The target was a CpsB/CapC family capsule biosynthesis tyrosine phosphatase from Priestia megaterium.

Target sequence: MSEPECHPYFLEHKNALYKFVKKGAIVQLSSDSIIGKNGKPAKKAAMQFIERNLAHVIASGASLDNYKQHSLRQAYDVITKEKGAETAQLLMQNAEATFNGQGIQILPPERIKKTKFLGIF

Starting binder: HDPAAFVLESRGDQLVLRSPDPIDISIRLDRRENPEGAREILREFVREFPDFLERLPPEPLRLVREILQ

This is the structural model for those sequences.
């Protein structure tokens, strides 16, 4: 059992991030969350944030070693496959703009809606 | 879960709030271009995590106090 009791704050309170983004916060996700290396709950949350325009930049961390560059490319491949090429391209453009000290493109943020269904179909 | 593990860093005019693993989120707040937004976000964060300030090193703590004045 146990997945919920190991969460950081944003896994349990996903719409707190929505509030911050509405007030102008810029959100960066680790590539490791997107490729599943940080576990399934983290990946699910990361992809929900991407879908709702609550994540603006994907990064592999502060170090630029070969392993981190590989995980960043894998993350964009995952985003392309699961959310589409336009979404991945926007996040790549934002990462480049951030690196160059330029403004990023911010799409209107949306709340994460949790729908309770009886059972799985 | 332990929400008290959040880390705050200052990078020039930006405050970076990092969540703990496993999701590994960084939140950047631009103090120059959006000072009121940064203030409001920090107020809400301090309210949600009352022990947050007690864990900050002296430099980030001084900065948060200046912003929240």
């Amino acid at each position: 059992m146990s997945e919920p009791e190991c969460h950081p704050y944003f896994l349990e309170h996903k719409n707190a991030l929505y509030k911050f983004v509405k007030k102008g916060a810029i959100v960066q996700l680790s590539s490791d969350s997107i490729i599943g290396k940080n576990g399934k709950p983290a990946k699910k949350a990361a992809m929900q944030f991407i879908e709702r325009n609550l994540a603006h930049v994907i990064a592999s961390g502060a170090s630029l070693d070969n392993y981190k560059q590989h995980s960043l490319r894998q993350a964009y491949d995952v985003i392309t496959k699961e959310k589409g090429a336009e979404t991945a391209q926007l996040l790549m453009q934002n990462a480049e703009a951030t690196f160059n000290g330029q403004g990023i493109q911010i799409l209107p943020p949306e709340r994460i809606k949790k729908t309770k269904f009886l059972g799985i179909f | 879960h332990d929400p008290a593990a959040f880390v705050l860093e200052s990078r020039g005019d930006q405050l970076v709030l990092r969540s703990p693993d496993p999701i590994d989120i960084s939140i950047r707040l631009d103090r120059r271009e959006n000072p009121e937004g940064a203030r409001e976000i920090l107020r809400e964060f301090v309210r949600e995590f009352p022990d947050f300030l007690e864990r900050l090193p002296p430099e980030p703590l001084r900065l948060v106090r200046e912003i929240l004045q």

Nothing was measured in the lab: every structure was computed, and every effect was judged from the predicted interface.

## Mutant 1

The binder's replacements were I to S at loop position 23 and R to V at strand position 28. I23 had nestled among target L11, A42, A45 and F49, while R28 hydrogen-bonded to target Q28. Predicted binding was about level with the template, the best design so far, which stayed in place. S23 gave up the packing, and V28 rested against target I26. Both kept their backbone hydrogen bonds, to target S33 and I26 respectively, which may explain the tolerance.

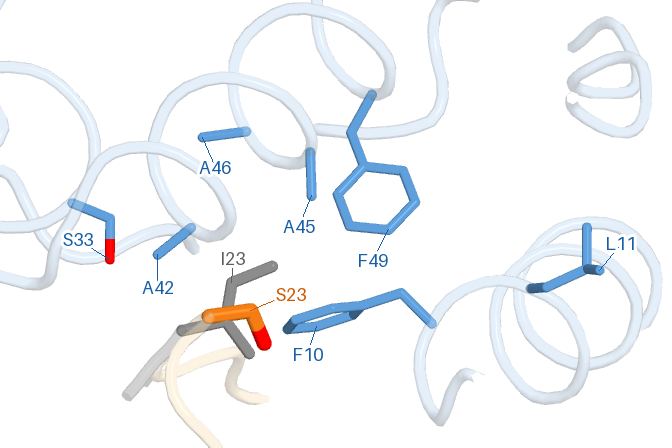
I to S at position 23 near target L11, A42 and F49, with the old side chain gray, the new one orange and target residues blue. In every panel, a dashed line is a polar contact in that particular model; the description keeps to bonds found in a majority of the models.

## Mutant 2

This mutant combined P to T at position 22 with I to Y at position 23. Next to I23 in the loop, P22 had lain against target P8 and L11 and made a backbone hydrogen bond to N38. Incorporating the pair reduced predicted affinity. T22 only grazed target N38, and Y23 packed against A42 alone. Losing proline's rigidity or crowding the site with a ring could have been responsible.

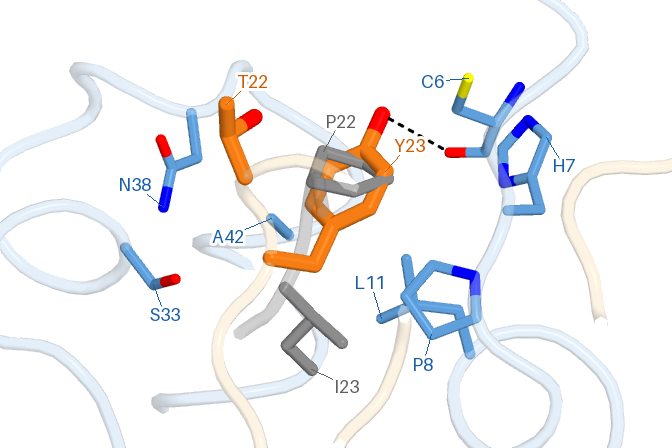
P to T at position 22 and I to Y at position 23, near target P8, L11 and A42.

## Mutant 3

Next came D to M at loop position 21 and L to W at strand position 29. D21 had brushed target P8, and L29 had contacted target A25. Set against the template, modelled binding was inferior. M21 skimmed target C6 and H7, and W29 still met A25. Binder R28 switched its hydrogen bond from target Q28 to T98, but the contacts offered no clear explanation.

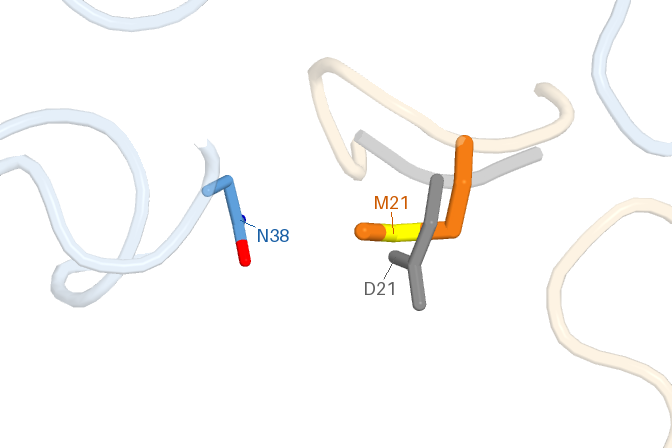
D to M at position 21, with target N38.

## Mutant 4

Two acids were replaced, D to N at strand position 24 and E to M at helix position 40. D24 had hydrogen-bonded to target S30 through backbone and side chain, and E40 had formed a salt bridge with target K23. The prediction was a regression from the template. N24 merely touched S30, and M40 had no lasting contact. Weaker strand pairing, the missing charge pair or both probably contributed.

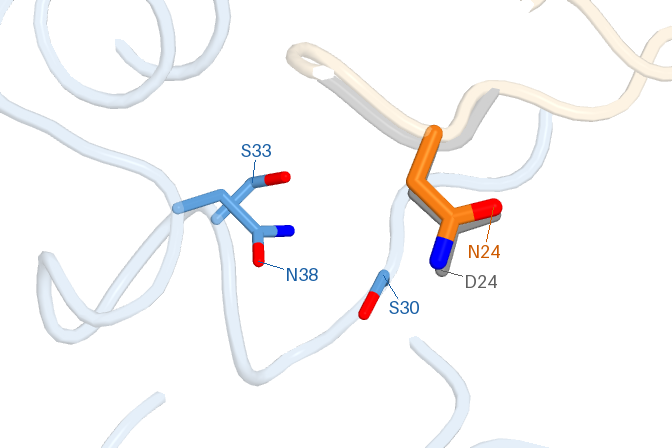
D to N at position 24, near target S30 and S33.

## Mutant 5

The replacements were D to N at position 2 and F to M at position 49, both in loops. D2 had no consistent target contact, and binder F49 had leaned on target Y9. Incorporating them left expected affinity about the same. M49 still reached Y9, suggesting that a flexible hydrophobe could stand in for the ring. Binder E40 lost its salt bridge, so that bond seemed dispensable here.

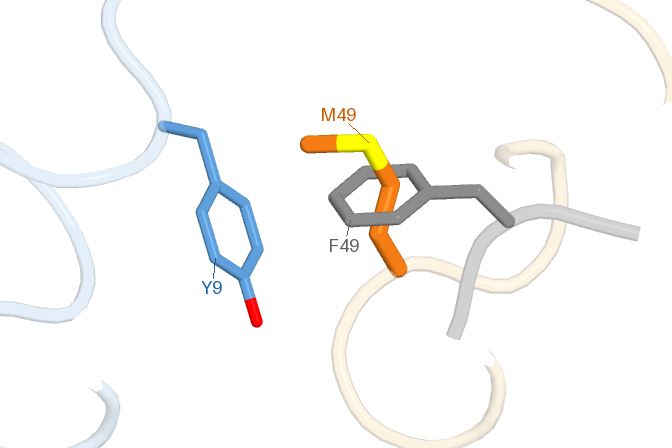
F to M at position 49, beside target Y9.

## Mutant 6

The strand received I to V at position 25 and R to H at position 28. I25 had packed against target F10, L29 and F49, and R28 had bonded to target Q28. Computed binding was indistinguishable from the template's. The shorter V25 retained only F10, while H28 kept the backbone pairing with target I26. Binder D21 gained a hydrogen bond to the F10 backbone, perhaps offsetting the lost packing.

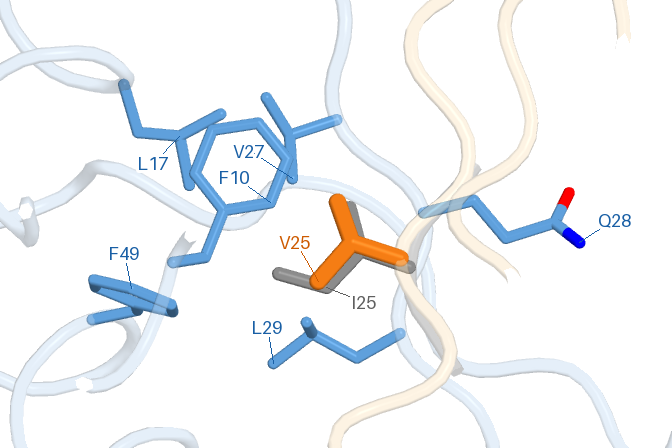
I to V at position 25, near target F10, L29 and F49.

## Mutant 7

Here I to A at position 25 accompanied E to L at helix position 44. I25 had occupied the hydrophobic patch around target F10, and E44 had rested on target F20. The prediction fell far below the template, and the binder could not be placed reliably. Alanine may have left the patch underfilled, although L44 could also have been at fault.

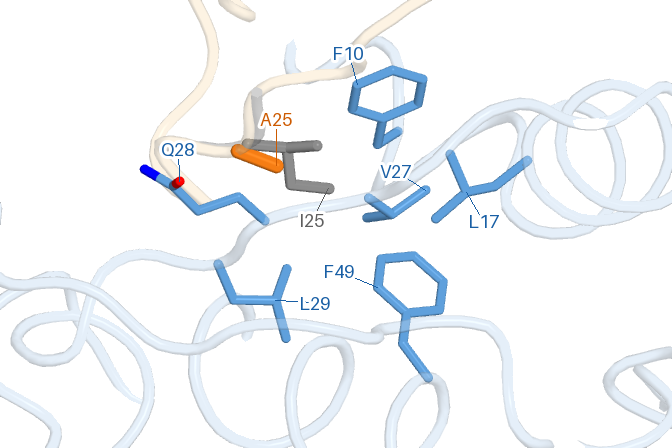
I to A at position 25, near target F10, L29 and F49.

## Mutant 8

This mutant paired D to N at position 21, which had grazed target P8, with I to V at position 25, which had contacted target F10, L29 and F49. Incorporating both lowered predicted affinity. V25 retained F10 and L29, but binder F6 came away from F10. Since valine had been tolerated in mutant 6, suspicion fell on N21, though H28 might have masked a cost in that earlier mutant.

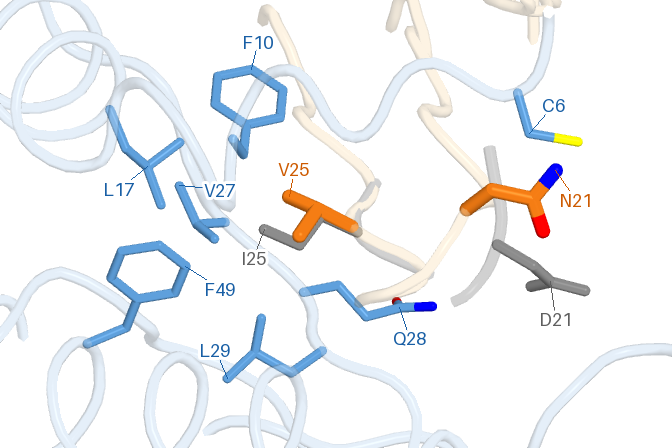
I to V at position 25 and D to N at position 21, near target C6, F10 and L29.

## Mutant 9

The replacements were S to P at strand position 26 and F to I at position 49. S26 had paired backbone to backbone with target Q28, and binder F49 had touched target Y9. Against the template, modelled binding was far inferior, with no trustworthy placement. Proline lacks a backbone NH and distorts strands, making broken pairing a likely cause, though I49 was not tested alone.

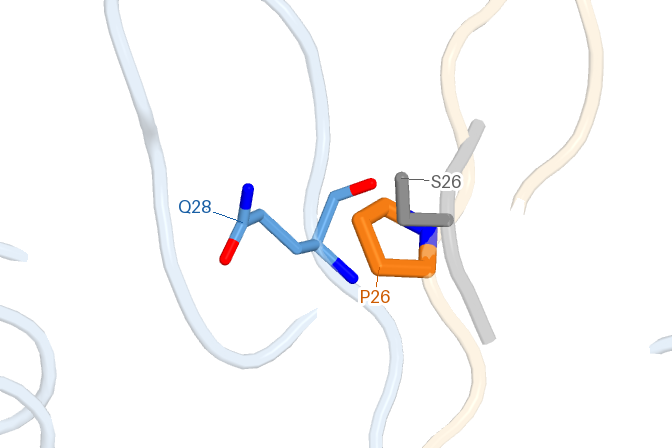
S to P at position 26, beside target Q28.

## Mutant 10

Here S to A at loop position 19 joined R to H at position 28. S19 had touched target F10, and R28 had bonded to target I26 and Q28. The prediction was an improvement, and this mutant became the template. A19 stayed on F10, plausibly a better partner for a methyl than a hydroxyl. H28 added packing against I26, and binder D21 bonded to the F10 backbone, as in mutant 6. Neither replacement could be credited alone.

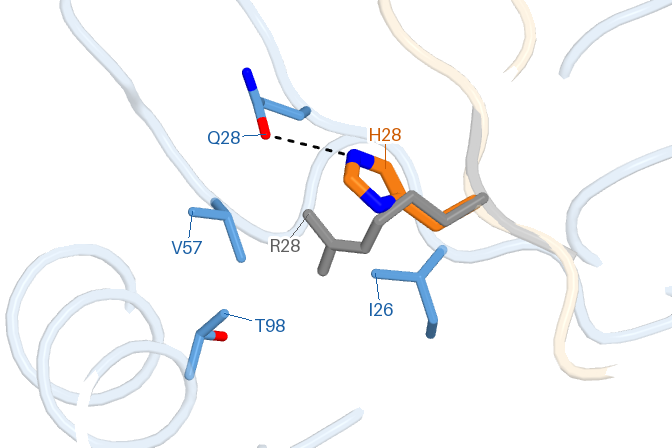
R to H at position 28, near target I26, Q28 and T98.

## Mutant 11

The new template received I to H at position 25 and E to K at position 40. I25 had sat against target F10, L29 and F49, and E40 against target K23. Incorporating them sharply reduced predicted affinity and left the binder's position uncertain. A polar ring probably suited the hydrophobic patch poorly, and K40 may have repelled K23.

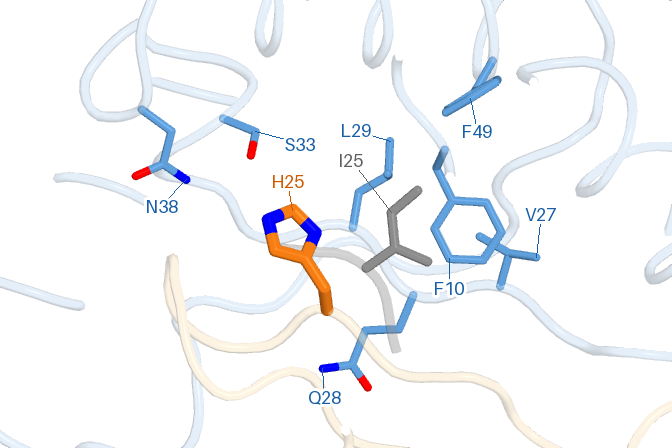
I to H at position 25, laid onto the template's pose near target F10, L29 and F49.

## Mutant 12

The strand replacements were I to V at position 27 and L to M at position 29. I27 had packed against target F10, L17 and F20, and binder L29 against target A25. Modelled binding proved superior, and both were carried into the new template. Yet V27 touched its neighbours only lightly, M29 held no steady contact, and binder I25 left F10. Binder R55 gained a hydrogen bond to target Y9, so the binder may have settled differently, but local contacts did not explain the gain.

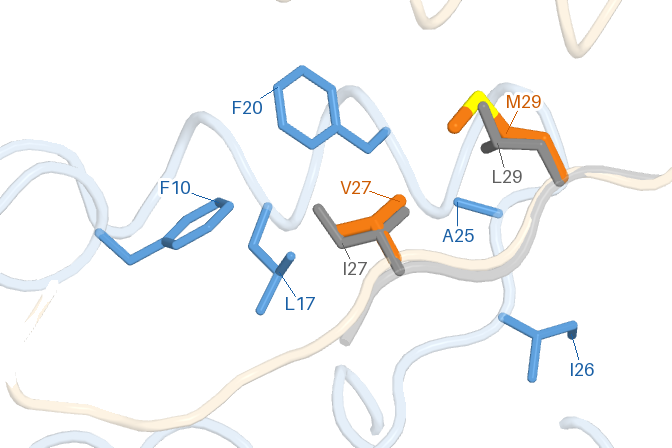
I to V at position 27 and L to M at position 29, near target F10, F20 and A25.

## Mutant 13

The loop took P to F at position 22 and I to F at position 23. P22 had contacted target P8 and L11, while I23 now reached L11, L29, A42, A45, A46 and F49. The prediction was a large regression. F22 found no stable partner, F23 packed only against target F10 and A42, and binder F6 and A19 lost target Y9. As in mutant 2, a ring at 23 without proline at 22 seemed to fit poorly.

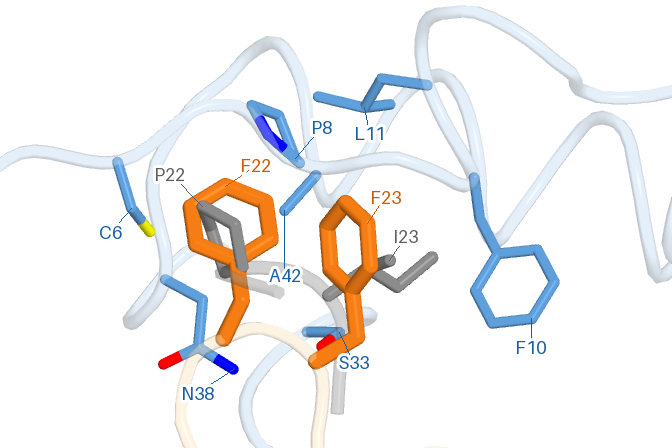
P to F at position 22 and I to F at position 23, near target P8, F10 and A42.

## Mutant 14

This mutant carried D to E at position 24 and E to R at position 44. D24 had bonded to target S30 and S33, and E44 had lain on target F20. Incorporating the pair greatly reduced expected affinity. E24 kept S30 but approached target D32, while R44 sat near target K19, which lost its salt bridge to binder E48. Repulsion between like charges at either site was a plausible cause.

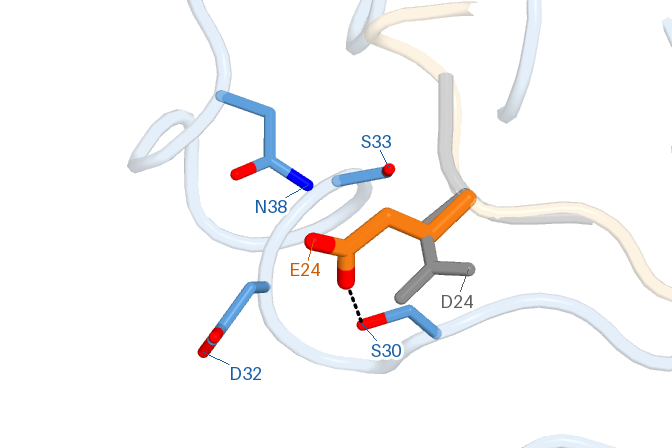
D to E at position 24, near target S30 and D32.

## Mutant 15

The replacements were I to R at helix position 41 and F to N at position 49. I41 had packed against target F20, K23 and A25, and binder F49 now touched target Y9, F10, H13 and F20. Beside the template, computed binding was far inferior, without a dependable placement. Both replacements put polar groups where hydrophobes had covered aromatic surface, and R41 may also have repelled K23.

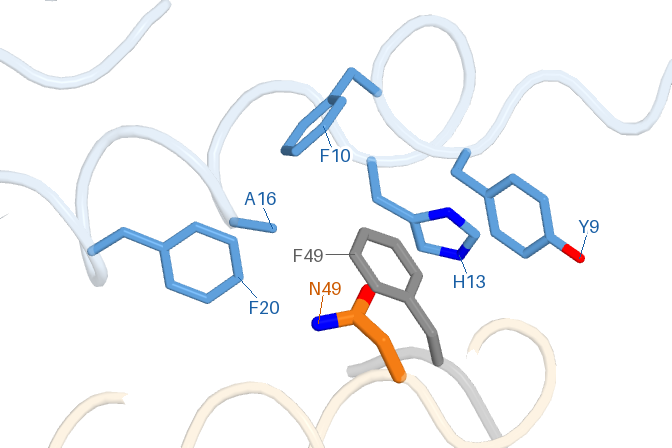
F to N at position 49, laid onto the template's pose near target Y9, F10 and F20.

## Mutant 16

Here I to F at position 41 came with R to E at loop position 55. I41 had bridged target F20, K23 and A25, and R55 had hydrogen-bonded to target Y9. The prediction was a steep step down. F41 kept only F20, and both E55 and binder D51 were out of touch with Y9. An ill-fitting ring or the loss of Y9's polar partners could account for it.

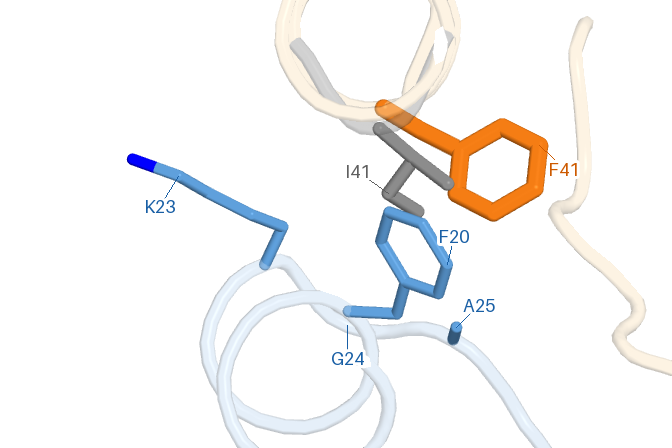
I to F at position 41, near target F20, K23 and A25.

## Mutant 17

This mutant combined F to H at loop position 6 with F to D at helix position 45. F6 had contacted target Y9, and F45 had spanned target F10 and F20. Incorporating both cut predicted affinity heavily, and no reliable complex emerged. Burying aspartate against two rings would probably be costly, though H6 may have contributed.

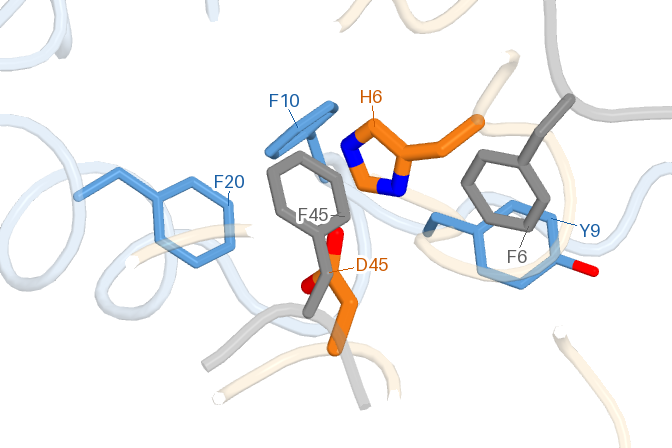
F to H at position 6 and F to D at position 45, laid onto the template's pose near target Y9, F10 and F20.

## What the predictions favored

The best design was mutant 12, carrying A19, V27, H28 and M29. Its interface was confidently modelled, and its predicted binding was far better than the starting binder's.

Final binder: HDPAAFVLESRGDQLVLRAPDPIDISVHMDRRENPEGAREILREFVREFPDFLERLPPEPLRLVREILQ

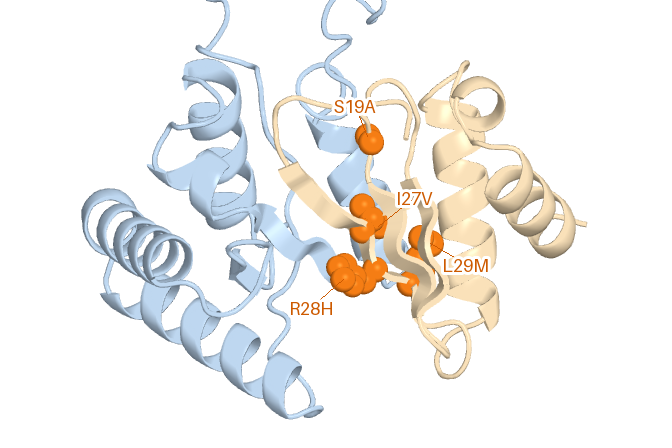
The final complex, with the target pale blue, the binder pale orange and side chains differing from the start as orange spheres.

Because replacements came in pairs, preferences at single positions remained inferences. The predictions favored a strand whose positions 24, 26 and 28 paired with the backbone of target S30, Q28 and I26, with short, acidic D at 24. They favored a medium aliphatic side chain at 25, facing target L29 and F49. In the preceding loop, the preferred set was A19, D21, P22 and I23, although small S was tolerated at 23.

Target Y9, F10 and F20 appeared to want hydrophobic cover from binder F6, I41, F45 and F49, with M accepted at 49 in the starting design. Around that patch, binder D51 and R55 hydrogen-bonded to Y9, while E40 and E48 complemented target K23 and K19.

The predictions argued against proline in the pairing strand, rings at 22, 23 or 41, alanine at 25, and polar side chains at 25, 41, 45 or 49. They also disfavored positive charges near target K19 and K23, and a longer acid reaching toward target D32.